The binder covers a mostly helical surface of the CRISPR-associated endoribonuclease Cas2 from Actinomycetes, where hydrophobic side chains lie among charged ones. It is a nanobody, and both chains are numbered sequentially, without an antibody numbering scheme. Every structure and outcome here is computed, not measured.

Target sequence: MWAIVMFDLPVQTKEQRREATAYRHLLKDLGFQMVQLSVYARYSVTSATSLRLASTLSAYLPKGGEVRILRVTDRQWSQGFRFCNGDPSDIEQAPAPLLLF

Starting nanobody: QVQLVESGGGLVQAGGSLRLSCAASGSISSFVILGWYRQAPGKERELVAAIFLSGTTNYADSVKGRFTISRDNAKNTVYLQMNSLKPEDTAVYYCNFRDDKSILDDDPDGDYWGKGTPVTVSS

Predicted complex (target, then binder):
């Protein structure tokens, strides 16, 4: 199961930029990787919906920001396409089973 | 298992300062979020301040510029320096430490709460 986090954060002021940076760091600290600008993904072996993830990302959302959280199956993820400069590219892979321990 | 013990609460005059401490029985270096919450009588528990694994911080608007969260990983302790205290800061203050599993997998075993330390700010 892949969790996908997409957000839109205000960055006009120095304080807004600091808060946006803190939010990106929180996602990285939770093991999310940036797959595109403002789009982060993380693999999990569990299929359960994480209410604590949702509430955590809501609680630390910068004022005026918006966040969406989606979950996709391994099959839906693997069937996705990625292109760079119009050319096909490899989609991000689930971690090796040892790293998921 | 980690146990959290708060200290430093009490009665203080408005405009005064307090320093809360949250001492952990084990390493705090792997927790993703180290935070302080407060609950006033008749109100819901609210986030006051948090420090992330990255070292970045988050503050409630009502405390920005007056409160400072910090951590000392060597002492397994998180601090909340509270300056320019107001009567509306009166609450029970709780520390809360969360690992990645408690957040990502809804696992309560990685979510640790202290028992709370009361803070009363008199006018």
């Amino acid at each position: 199961m892949w969790a996908i986090v997409m957000f839109d954060l205000p960055v006009q002021t120095k304080e807004q930029r600091r808060e946006a940076t803190a939010y990106r760091h929180l996602l990285k600290d939770l093991g999310f990787q940036m797959v595109q600008l403002s789009v982060y993904a993380r693999y999990s072996v569990t299929s359960a919906t994480s209410l604590r993830l949702a509430s955590t990302l809501s609680a630390y959302l910068p004022k005026g920001g918006e966040v969406r959280i989606l979950r996709v199956t391994d099959r839906q993820w693997s069937q996705g396409f990625r292109f760079c400069n119009g050319d096909p590219s490899d989609i991000e892979q689930a971690p090796a089973p040892l790293l998921l321990f | 298992q980690v146990q959290l013990v708060e200290s430093g609460g009490g009665l203080v005059q408005a405009g005064g300062s307090l320093r809360l401490s949250c001492a952990a029985s084990g390493s705090i270096s792997s927790f993703v979020i180290l935070g302080w919450y407060r609950q006033a009588p008749g109100k819901e528990r609210e986030l006051v301040a948090a420090i992330f694994l990255s070292g970045t911080t988050n503050y409630a608007d009502s405390v920005k510029g007056r409160f400072t969260i910090s951590r000392d990983n060597a002492k397994n302790t998180v601090y909340l320096q509270m300056n320019s205290l107001k009567p509306e800061d009166t609450a029970v203050y709780y520390c809360n430490f969360r690992d990645d599993k408690s957040i990502l997998d809804d696992d309560p075993d990685g979510d640790y709460w202290g028992k709370g330390t009361p803070v009363t700010v008199s006018s």

Each round makes substitutions in the nanobody and compares the result with the best design so far, initially the starting one.

Q: What does V32S do in CDR1?

A: It is predicted to weaken binding. Val32 rests against target Asp29 and Leu30, which serine only grazes. The smaller, polar side chain probably covers the leucine less well.

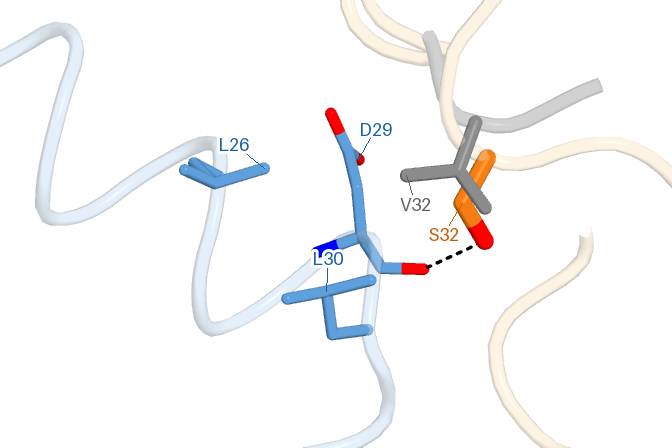
V32S near target Leu26, Asp29 and Leu30, with the old side chain gray, the new one orange and target residues blue. These views use one predicted model apiece and draw its polar contacts as dashes; the text counts only contacts that most of the models share.

Q: How does F52L fare in CDR2?

A: It underperforms badly in silico. Phe52 lies against target Ala22, Leu26 and Tyr60, while the variant cannot be placed reliably. Leucine is also hydrophobic, so the ring's size and flat shape may matter.

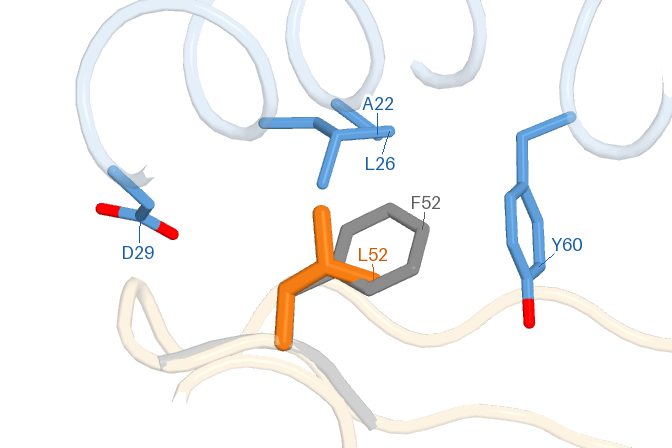
F52L overlaid on the earlier pose, with target Ala22, Leu26, Asp29 and Tyr60.

Q: What about L53I, next door?

A: Computed binding goes down. The binder's Leu53 leans on target Asp29 and hydrogen-bonds to it through the backbone. With isoleucine the pose is uncertain, perhaps because branching near the backbone disturbs the loop.

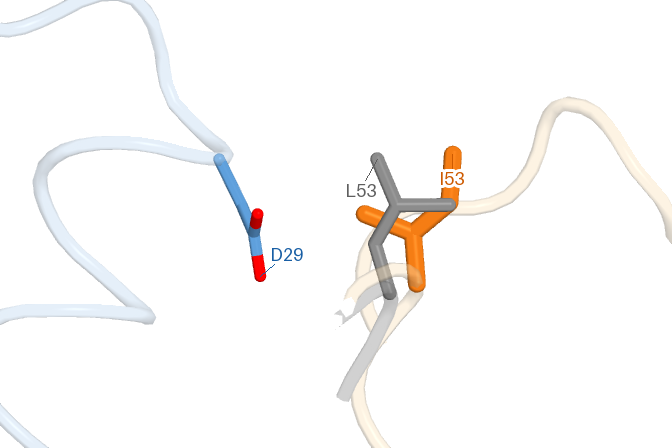
L53I beside target Asp29.

Q: What happens with N58L/D106M, in CDR2 and CDR3?

A: The pair underperforms in silico, with no dependable pose. Asn58 touches target Tyr60, and Asp106 hydrogen-bonds along target Ser50 to Arg52. Both replacements remove polar groups, but their effects cannot be separated.

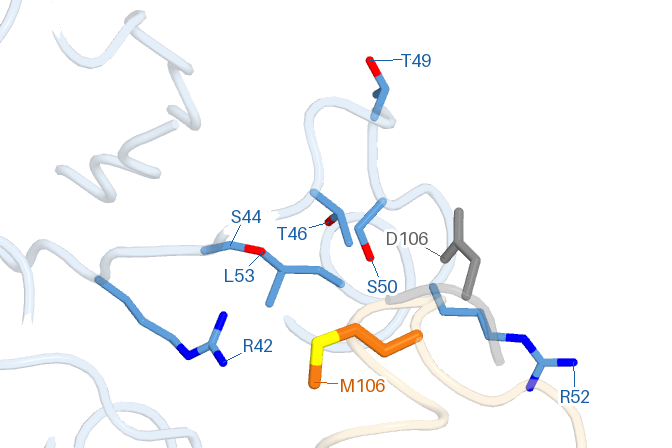
D106M overlaid on the earlier pose, near target Thr49, Ser50 and Arg52.

Q: And L53R/D105T, in the same loops?

A: Computed binding goes up, and both substitutions carry forward. Arg53 only brushes target Asp29, while position 105 shifts its faint contacts from target Thr46 and Ser50 to Ser50 and Arg52. Leu104 and Asp106 lose hydrogen bonds to target Ser50, and Asp106 stops resting on target Arg52. Arginine near an aspartate seems favorable, but no salt bridge appears, and the contacts leave the gain unexplained.

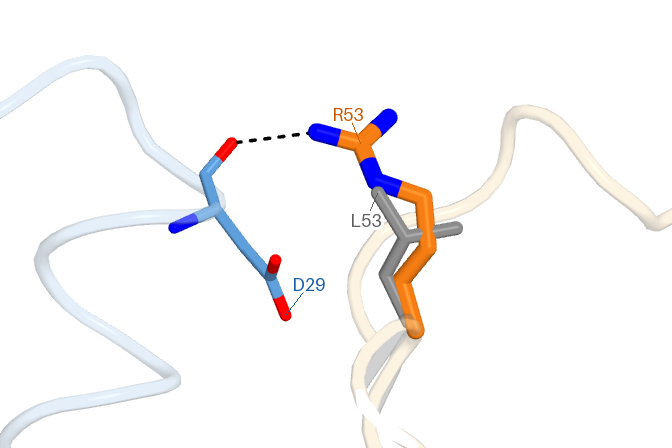
L53R beside target Asp29.

Q: What comes of A50Y/N58Y in CDR2?

A: It is predicted to weaken binding. Tyr50 meets target Tyr60 as alanine did, but Tyr58 gives up Asn58's contact there. Framework Tyr37 gains a hydrogen bond to that tyrosine, while Ser54 loses its backbone bond to target Asp29 and Lys64 its salt bridge to target Glu15. The added bulk may shift the binder.

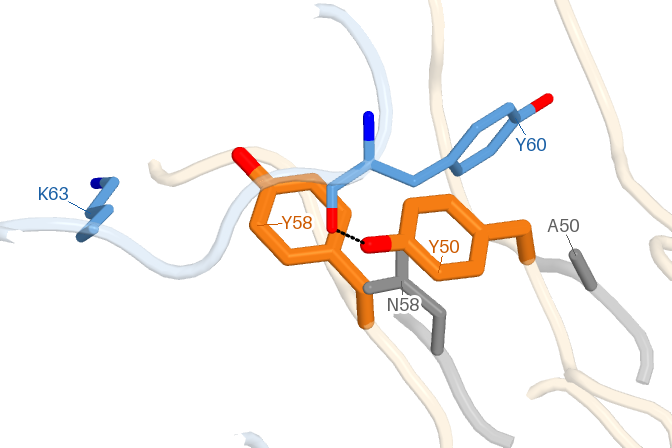
A50Y/N58Y with target Tyr60 and Lys63.

Q: How does F52Y/L104Q, spanning CDR2 and CDR3, compare?

A: Computed binding drops sharply, and no reliable pose emerges. Phe52 sits on target Ala22, Leu26 and Tyr60, and Leu104 on target Leu30, Arg42 and Leu53. Each substitution brings a polar group to a largely hydrophobic contact, so either could be responsible.

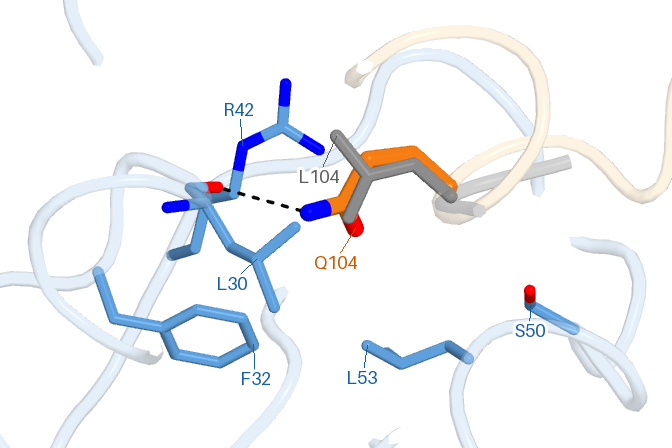
L104Q among target Leu30, Phe32, Arg42, Ser50 and Leu53.

Q: What does I103F do in CDR3?

A: It is predicted to weaken binding greatly. Ile103 nestles against target Leu30, Leu53 and Thr56, and its backbone hydrogen-bonds to that of target Leu53. The variant's placement is uncertain, possibly because a rigid ring fits this spot poorly.

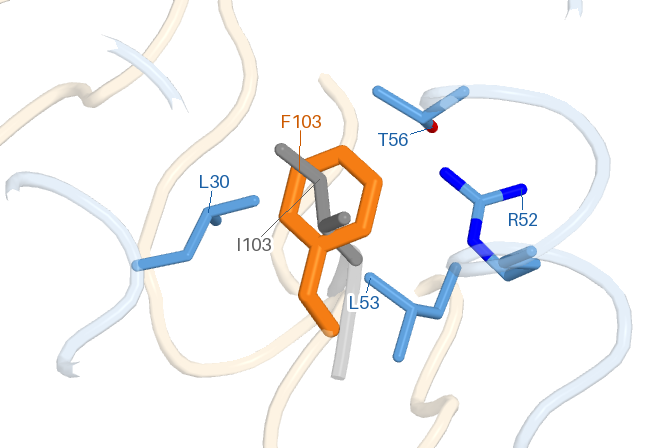
I103F overlaid on the earlier pose, with target Leu30, Arg52, Leu53 and Thr56.

Q: What about its neighbor, with S102Y?

A: This outperforms in silico and becomes the best design so far. Serine hardly reaches target Arg52, whereas Tyr102 lies against it and adds a backbone hydrogen bond. Thr105 and Asp107 also gain backbone bonds to that arginine, although Asp111 loses its salt bridge. An aromatic face suits arginine's flat, charged end and may help settle the loop around it.

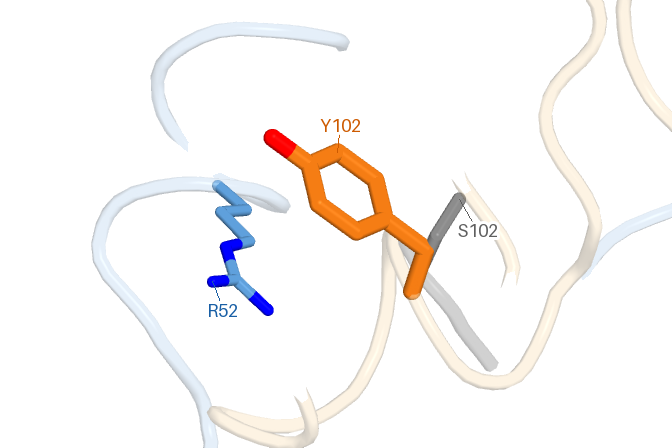
S102Y beside target Arg52.

Q: How does CDR2 respond to S54P/N58V?

A: Computed binding falls steeply, leaving no trustworthy pose. Ser54 contacts target His25 and makes a backbone hydrogen bond to target Asp29, while Asn58 touches target Tyr60. Proline lacks the backbone NH such a bond can use, a plausible cause, though valine may contribute.

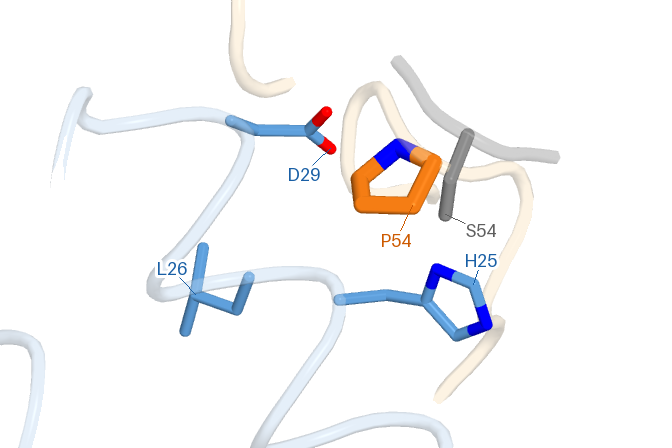
S54P overlaid on the earlier pose, with target His25, Leu26 and Asp29.

Q: Back in CDR3, what follows from Y102R?

A: It underperforms by a wide margin in silico. Arg102 retains the backbone hydrogen bond to target Arg52 but loses tyrosine's close packing. Bringing positive charges together probably adds to the cost.

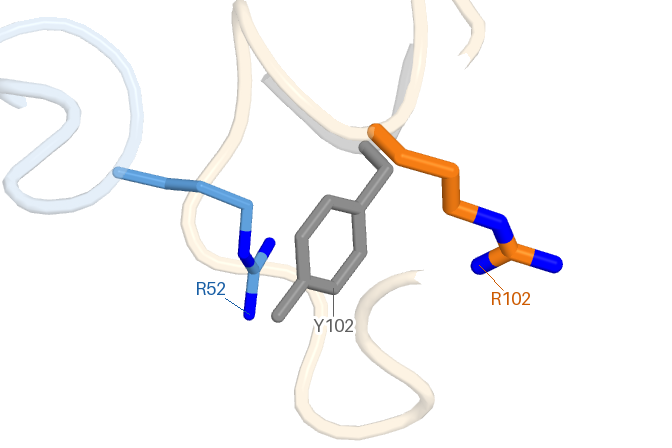
Y102R beside target Arg52.

Q: What is the effect of T56G/D109G, in CDR2 and CDR3?

A: The pair is predicted to strengthen binding, and both glycines stay. The binder's Thr56 lies on target Ala22 and His25, whereas glycine just skims Ala22. Position 109 has no lasting contact before or after. Thr57 gains a hydrogen bond to target Arg18, while Ser54 eases away from target His25 and Leu104 from target Leu53. Flexibility may let CDR2 reach Arg18, but neither substitution is tested alone.

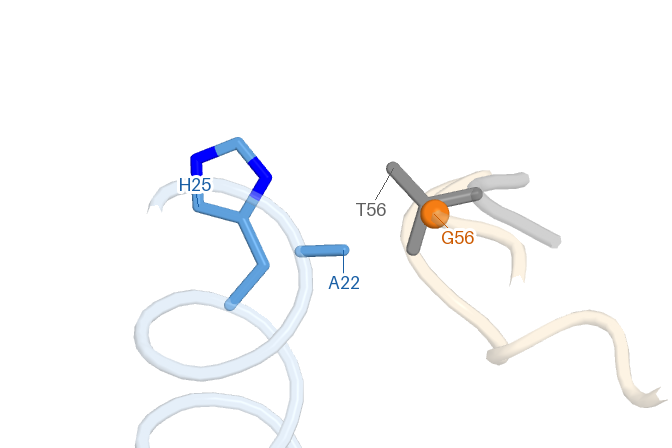
T56G with target Ala22 and His25.

Q: How does L104I fare in CDR3?

A: Computed binding goes down. Isoleucine keeps leucine's contacts with target Leu30 and Arg42 and even reaches target Leu53. The contacts do not explain the loss, though its branching might strain the loop.

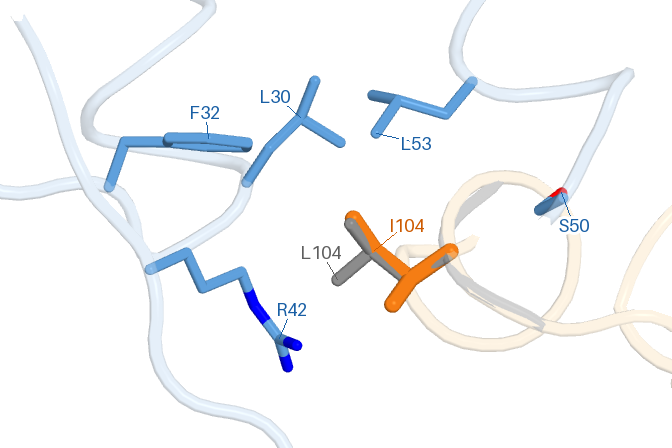
L104I among target Leu30, Phe32, Arg42, Ser50 and Leu53.

Q: What about A50K/Y102Q, in CDR2 and CDR3?

A: It is predicted to weaken binding severely, and the pose becomes unreliable. A long, charged lysine replaces the alanine against target Tyr60, and glutamine replaces the ring against target Arg52. Either could upset the fit.

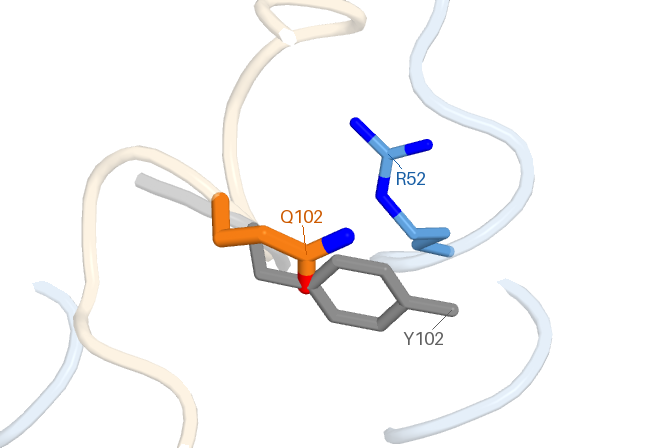
Y102Q beside target Arg52.

Q: What does Y102S/I103S do to CDR3?

A: Computed binding plunges. Ser102 scarcely meets target Arg52, and Ser103 trades isoleucine's contacts with target Leu30, Leu53 and Thr56 for a backbone hydrogen bond to Thr56. Asp107 loses its bond to target Arg52, which the binder's like-charged Arg98 now approaches. Gains by Tyr37 at target Tyr60 and Ser54 at target His25 apparently cannot replace the lost packing.

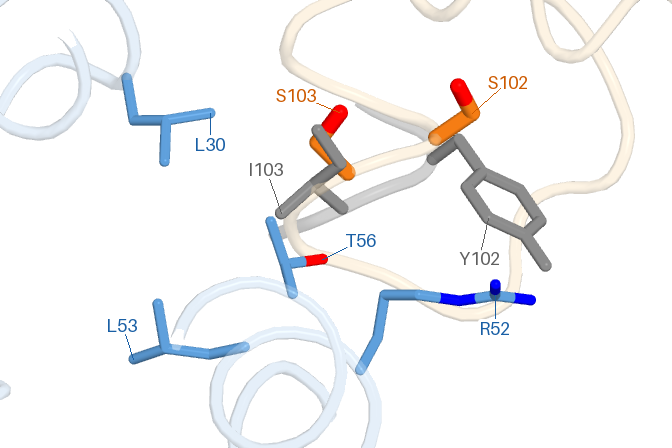
Y102S/I103S with target Leu30, Arg52, Leu53 and Thr56.

Q: How does R53T/D106F, in CDR2 and CDR3, compare?

A: It underperforms heavily in silico. Arg53 by now hydrogen-bonds both through its own backbone to target Asp29 and to that residue's backbone. Threonine keeps the former bond and leans on Asp29. Asp106 only grazes target Thr49 and Arg52, while Phe106 rests on target Leu51 and makes a backbone bond to Arg52. However, Thr57 loses its bonds to target Arg18, and Tyr102 its bond to target Arg52, suggesting that both loops are disturbed.

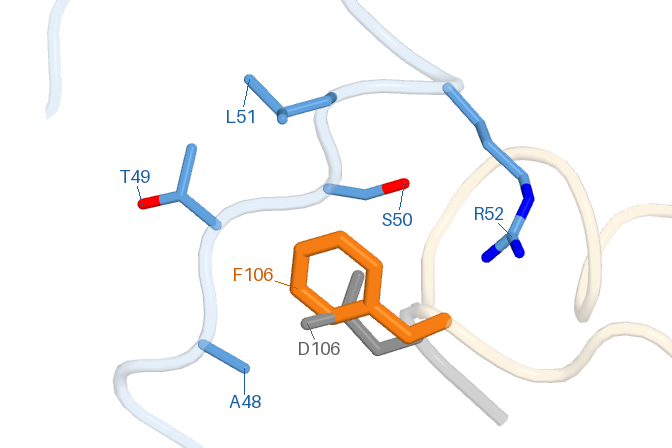
D106F near target Thr49, Ser50, Leu51 and Arg52.

The best design overall carries L53R/T56G/S102Y/D105T/D109G. It far outperforms the start in silico, and its interface is modelled with confidence.

Final nanobody: QVQLVESGGGLVQAGGSLRLSCAASGSISSFVILGWYRQAPGKERELVAAIFRSGGTNYADSVKGRFTISRDNAKNTVYLQMNSLKPEDTAVYYCNFRDDKYILTDDPGGDYWGKGTPVTVSS

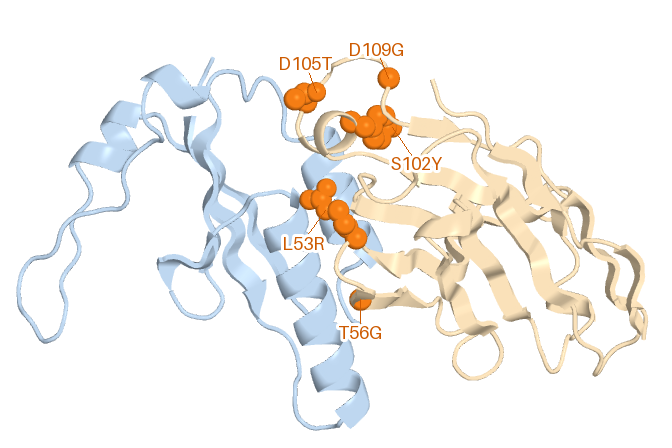
The final complex, with the target pale blue, the binder pale orange and side chains that differ from the start as orange spheres.

Against this target, the predictions favor hydrophobic side chains of particular shapes. Phe52 and Ile33 cover target Leu26 and Tyr60, with small Ala50, Leu47 and Asn58 also against that tyrosine. Val32, Ile103 and Leu104 gather around target Leu30.

At the polar edges, they favor an aromatic Tyr102 against target Arg52, supported by backbone hydrogen bonds from Thr105 and Asp107. Arg53 and Ser54 bond to target Asp29, and Thr57, beside flexible Gly56, reaches target Arg18. Framework Asp61 and Lys64 form salt bridges with target Lys63 and Glu19, respectively.

The predictions disfavor serine at binder position 32, leucine at 52, isoleucine at 53 or 104, arginine at 102 and phenylalanine at 103. Bulk at 50, proline at 54, replacements for Asn58 or Asp106, and polar side chains at 103 or 104 also look risky, although these appear only in paired substitutions.